The target was N-acetylmuramoyl-L-alanine amidase from Pseudomonadota.

Target sequence: MRKITKHIIHCSDSLYGDAQSIKRYHLSKGWLDIGYHFVIKQDGTIELGRPLEKMGAHCKGHNKHSIGTCLIGRTVFTDKQFASLKKLHKTLVSTIGELEVYGHYQLTENKTCPNFNAKQVLSKI

Starting minibinder sequence: DPEMERDLAQLKRYLERGQGDAALRQLKETYKRHGARSNSGAIVILASFPEPPEVIAAYKELMAQ

This is the structural model for those sequences.
């Protein structure tokens, strides 16, 4: 298992979608696979993205030691999405070890993604 | 991979039934067959249930190998 120390949270910047639609978009850009490891749909369903053991493509300069999780949405997210994100993060910490949480904007200039405070959302678990 | 999907579905079934010992055996067998490729699916399944401490601890040890 590669060393993982960060959990980086993203949004899709779309009103709807799923892991398959994001994968198609990333493939159309010439990528080999979806860049995120997990996708959380608006109904709270957690879908699989790129295999966890592989380095993602979701945050330039920060992909090697991180997990990328994308919530479908732009500025409005459901209670079910936040509940699923909390459960996923807790299980990742329990299985992989301690993870520092970042919203994408905290590691990349000129971005607002995921448009919520991921550290605050995940600090209460 | 249909074999991995069947293995993960069985893990989920044992956890749904509260069968912790069977879930642990299934988790070990799934990891033996598929290795790290099964981690994402197993983690999502484990996240869907109250954390069974023995199953989580055993899985953490498997992933550390």

All structures and binding changes described here were computed predictions, not laboratory measurements.

The first step put methionine in place of binder Gly41, which grazed target Leu48, and tyrosine in place of Ile43, which packed against target Thr91 and Leu92. The pair was predicted to be highly detrimental to binding relative to the reference, the best design so far. No reliable bound arrangement emerged. Either larger side chain may have crowded the third helix off the target.

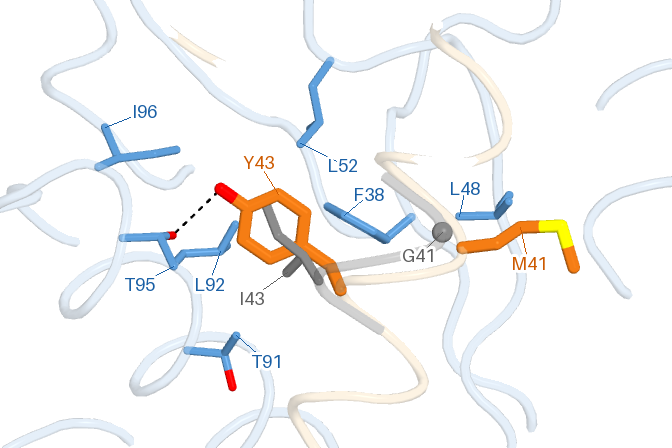
Tyr43 and Met41 near target Leu48, Thr91 and Leu92, with old side chains gray, new ones orange and target residues blue. Dashes in these pictures mark polar contacts in a single prediction; the text goes by what most predictions agree on, which may be fewer bonds.

Next came alanine in place of Glu51, a loop residue that touched target Lys90 and hydrogen-bonded to Ser94, and threonine in place of Lys60, which lay against target Thr95. Predicted recognition was far poorer than in the reference. The complex was too uncertain to interpret, although shortening both side chains may have removed peripheral support.

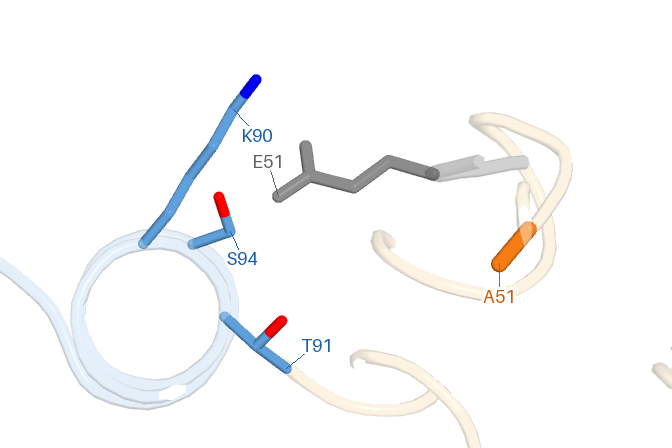
Ala51 overlaid on the reference pose, near target Lys90, Thr91 and Ser94.

The third step combined aspartate in place of Ser40, which hydrogen-bonded to the target's Leu52 backbone, with serine in place of Glu51, the partner of Lys90 and Ser94. Computed affinity diminished. Asp40 kept the bond and packed against Leu48 and Leu52, while Ser51 made no lasting contact. A charge beside two leucines may have been costly.

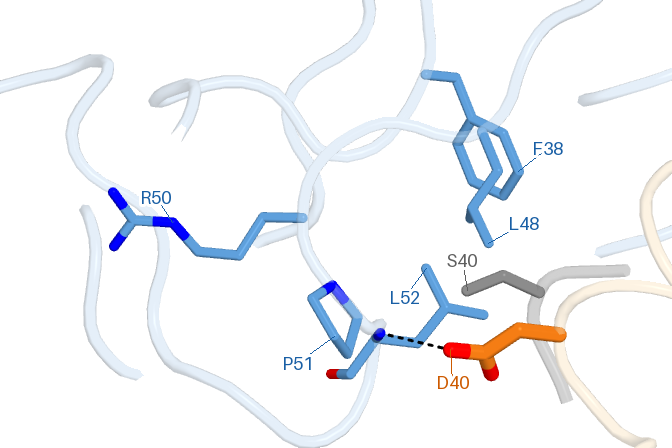
Asp40 near target Leu48 and Leu52.

Arginine was then tried in place of both Lys60, beside target Thr95, and Glu61, which had no steady partner. The binder's modelled hold was weaker. Arg60 retained Thr95 and added a hydrogen bond to the Ser94 backbone, and Arg61 stayed unengaged, so the contacts did not explain the decline.

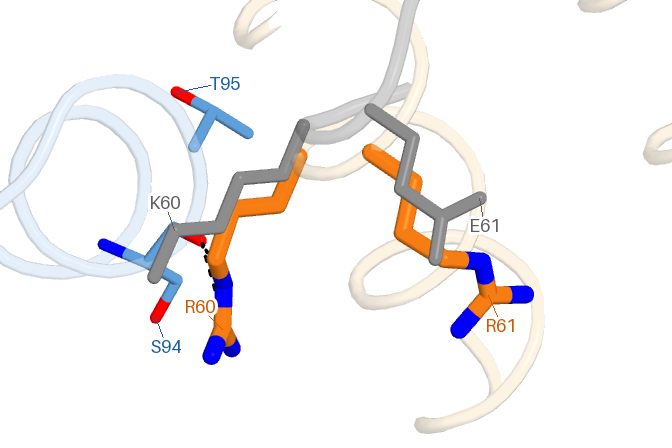
Arg60 and Arg61 with target Ser94 and Thr95.

The fifth step evaluated arginine in place of Ala36, which touched target Glu53, and histidine in place of Lys60, next to target Thr95. The result was predicted to be a much looser binder. Arg36 reached Met1 as well as Glu53 but formed no salt bridge. His60 traded packing on Thr95 for a hydrogen bond to its backbone, possibly a poor exchange where water competes for such bonds.

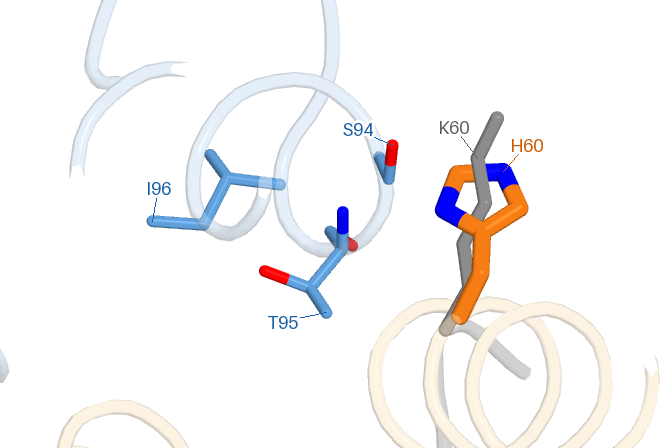
His60 near target Ser94, Thr95 and Ile96.

Alanine in place of Ser38, which lacked a steady contact, was paired with valine in place of Ile43, the neighbor of target Thr91 and Leu92. Predicted affinity came out behind the reference. Ala38 remained unengaged, while Val43 kept both partners and added Phe38 of the target. The smaller valine may have filled this nonpolar site less completely.

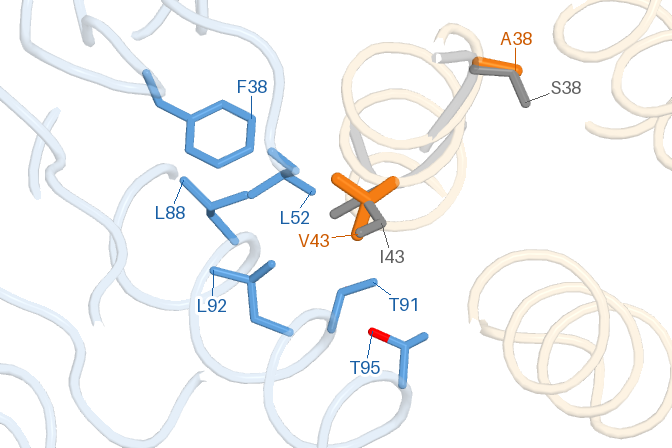
Val43 and Ala38 with target Phe38, Thr91 and Leu92.

The seventh step introduced valine in place of Ser40, bonded to the target's Leu52 backbone, and phenylalanine in place of Ile43, packed on target Thr91 and Leu92. These substitutions were expected to be strongly detrimental to binding. The variant could not be placed with confidence. Losing the serine hydroxyl could have contributed, as could an aromatic ring at 43, like the earlier tyrosine.

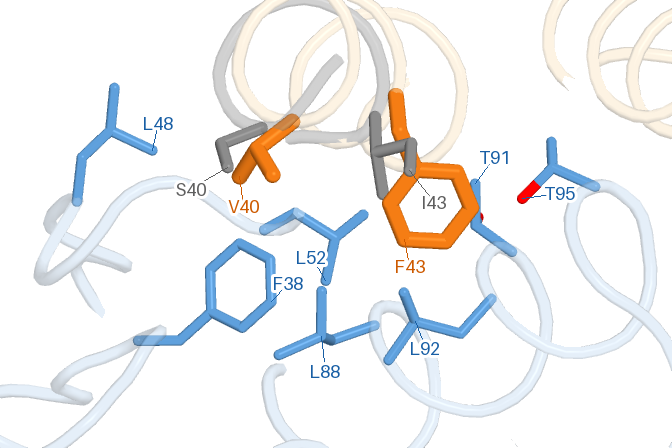
Val40 and Phe43 overlaid on the reference pose, near target Leu52, Thr91 and Leu92.

There followed alanine in place of Gly41, which skimmed target Leu48, and leucine in place of Ala42, which had no regular partner. Predicted recognition improved, and this variant became the reference. Ala41 still only brushed Leu48 and Leu42 gained no contact. The benefit may have been internal: alanine favors a helix more than glycine does, without methionine's bulk, and leucine could have improved the binder's own packing.

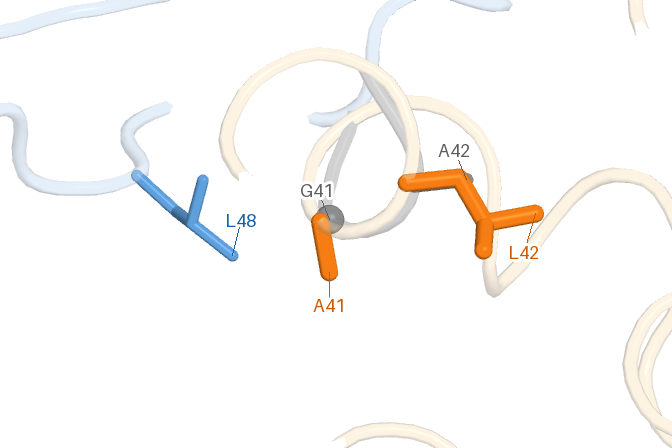
Ala41 and Leu42 with target Leu48.

The ninth step put isoleucine in place of Val44, which rested on target Phe38 and Ile46, and tryptophan in place of Ala47, which met target Lys87 and Thr91. Computed affinity fell sharply, and no dependable complex was obtained. Both substitutions added volume to the helix's contact face, with tryptophan the likelier obstruction.

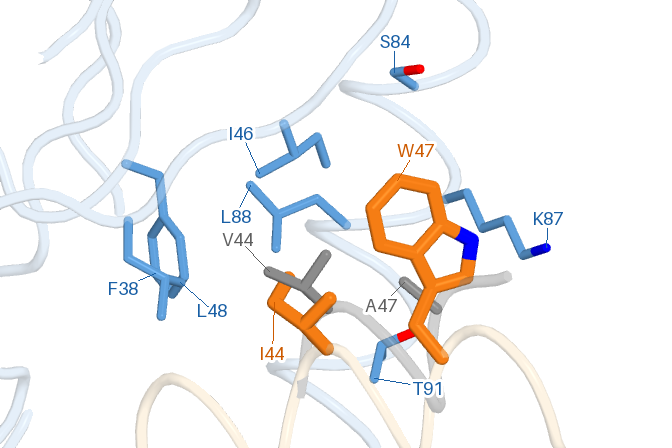
Trp47 and Ile44 near target Phe38, Ile46, Lys87 and Thr91.

Serine in place of Glu51, which no longer had a steady contact in the reference, was combined with leucine in place of Tyr59, which packed on target Thr95. The modelled hold was stronger, and both substitutions were carried forward. Ser51 was unengaged and Leu59 kept Thr95. Binder Ala47 shifted from target Lys87 to Leu88, and binder Met63 reached target Met1. Leucine may have let the helices settle against more nonpolar surface, though Ser51, present earlier in a poorer variant, could also have contributed.

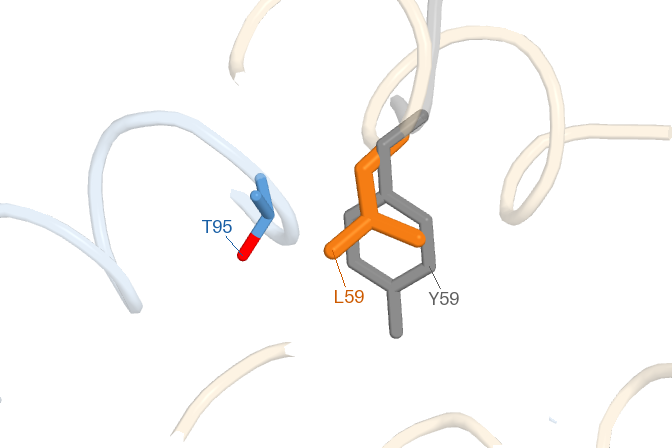
Leu59 with target Thr95.

The eleventh step evaluated arginine in place of Ile43, now touching only target Leu92, and histidine in place of Ala47, against target Leu88 and Thr91. This was predicted to give a far looser binder, with no well-defined binding mode. Large polar side chains probably suited these leucine-lined sites poorly.

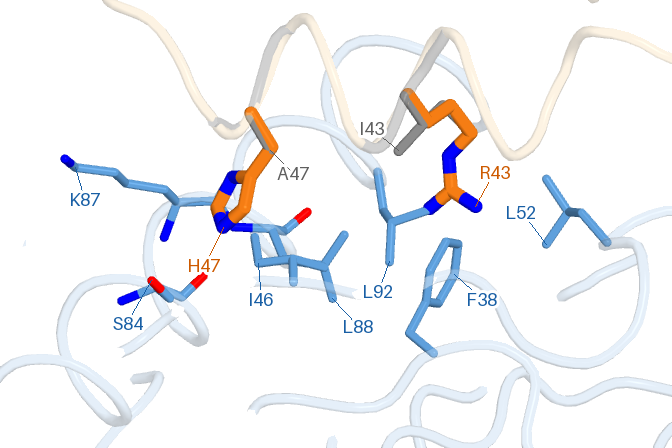
His47 and Arg43 overlaid on the reference pose, near target Leu88 and Leu92.

Lysine in place of Asn39, which touched and hydrogen-bonded to target Glu53, was tested with glutamate in place of Ala47, adjacent to target Leu88 and Thr91. Predicted affinity came out far behind. Lys39 formed a salt bridge with Glu53, and Glu47 packed on Ile46, Lys87 and Thr91, but binder Ser40 lost its bond to the Leu52 backbone. A larger, charged residue at 47 may have displaced the helix, outweighing the salt bridge.

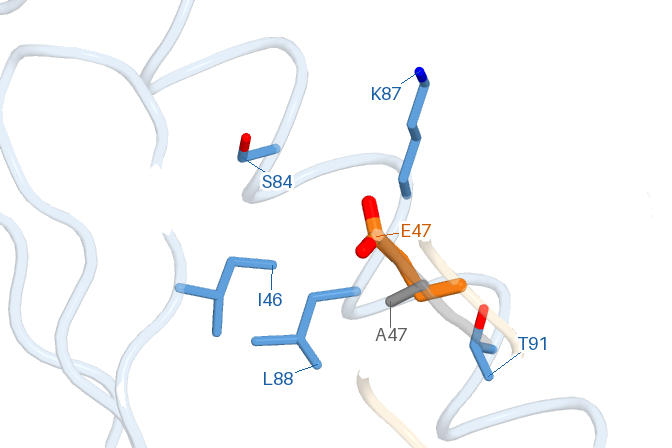
Glu47 among target Ile46, Lys87, Leu88 and Thr91.

The thirteenth step used serine in place of Ala36, beside target Glu53, and alanine in place of Val44, seated on target Phe38, Ile46 and Leu48. The pair was predicted to be roughly neutral for binding, and the reference was kept. Ser36 maintained its contact, whereas Ala44 only grazed the three nonpolar residues. Full packing at 44 was apparently not essential.

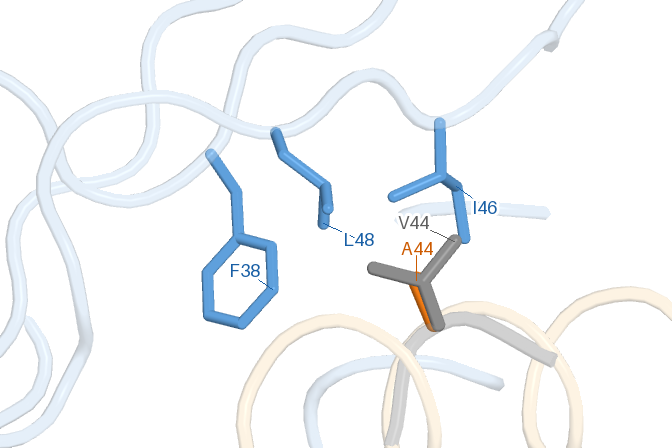
Ala44 with target Phe38, Ile46 and Leu48.

Next were methionine in place of Ser40, the hydrogen-bond partner of target Leu52, and phenylalanine in place of Ala47, against target Leu88 and Thr91. Predicted recognition was much poorer, and the binder's position was unresolved. Both newcomers were nonpolar, so excess bulk or the missing hydroxyl seemed the likely cause.

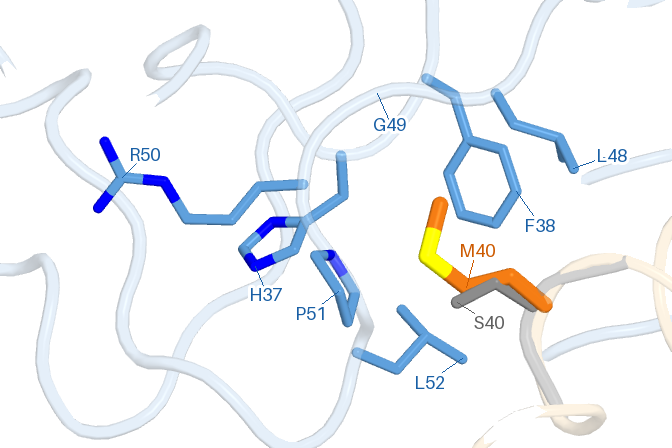
Met40 near target Phe38, Leu48 and Leu52.

The fifteenth step put threonine in place of Ile43, on target Leu92, and tyrosine in place of Lys60, on target Thr95. Computed affinity dropped steeply, leaving no trustworthy complex. Threonine would have brought a hydroxyl and less nonpolar surface to Leu92, but the tyrosine could equally have been responsible.

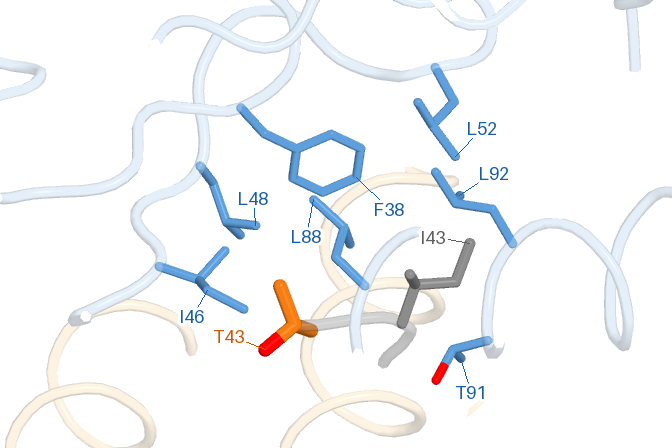
Thr43 near target Phe38, Leu88 and Leu92.

Serine in place of Val44, which packed on target Phe38, Ile46 and Leu48, was joined by glutamate in place of Lys60, beside target Thr95. The modelled hold was weaker. Ser44 exchanged its packing for a hydrogen bond to the Ile46 backbone, and Glu60 touched Ser94 and Thr95. Since alanine had been tolerated at 44, polarity there or charge reversal at 60 was a likelier cause than size.

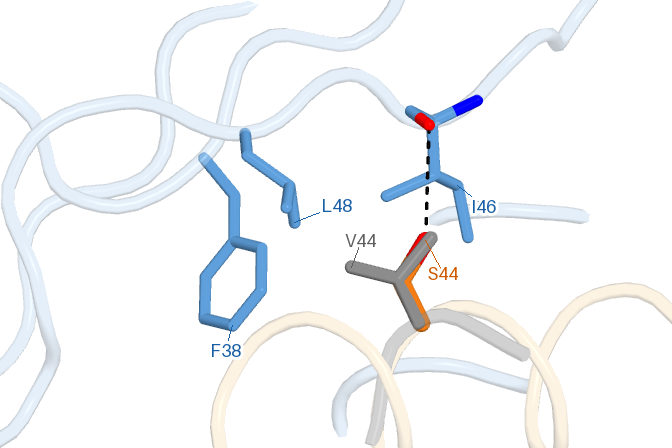
Ser44 with target Phe38, Ile46 and Leu48.

The best design came from the tenth step and carried Ala41, Leu42, Ser51 and Leu59. It had a confidently modelled interface and was predicted to bind far better than the starting design.

Final sequence: DPEMERDLAQLKRYLERGQGDAALRQLKETYKRHGARSNSALIVILASFPSPPEVIAALKELMAQ

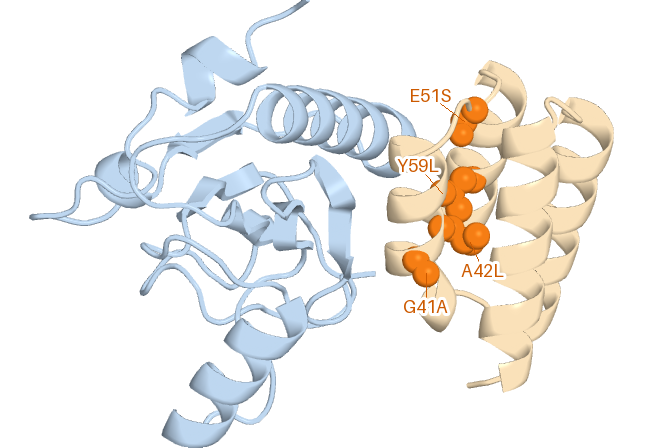
The final complex, with the target pale blue, the binder pale orange and side chains that differ from the start as orange spheres.

Because substitutions came in pairs, preferences at single positions remained inferences. The predictions favored a closely fitting third helix: isoleucine at 43 against target Leu92, valine or alanine at 44 over target Phe38, Ile46 and Leu48, and alanine at 47 against target Leu88 and Thr91. At the polar end, they favored Ser40 bonded to the target's Leu52 backbone, with Asn39 and a small residue at 36 beside target Glu53. Ala41 and Leu42 were favored together despite scarcely meeting the target, and the loop did not require glutamate at 51. On the fourth helix, the preferred arrangement had Leu59 and Lys60 against target Thr95, and Met63 against target Met1 and Ile96.

The predictions argued against bulk or charge at 40 and 47, aromatic, polar or shorter residues at 43, and replacing Lys60. Overall, they favored compact nonpolar packing and a preserved backbone hydrogen bond over added polar contacts.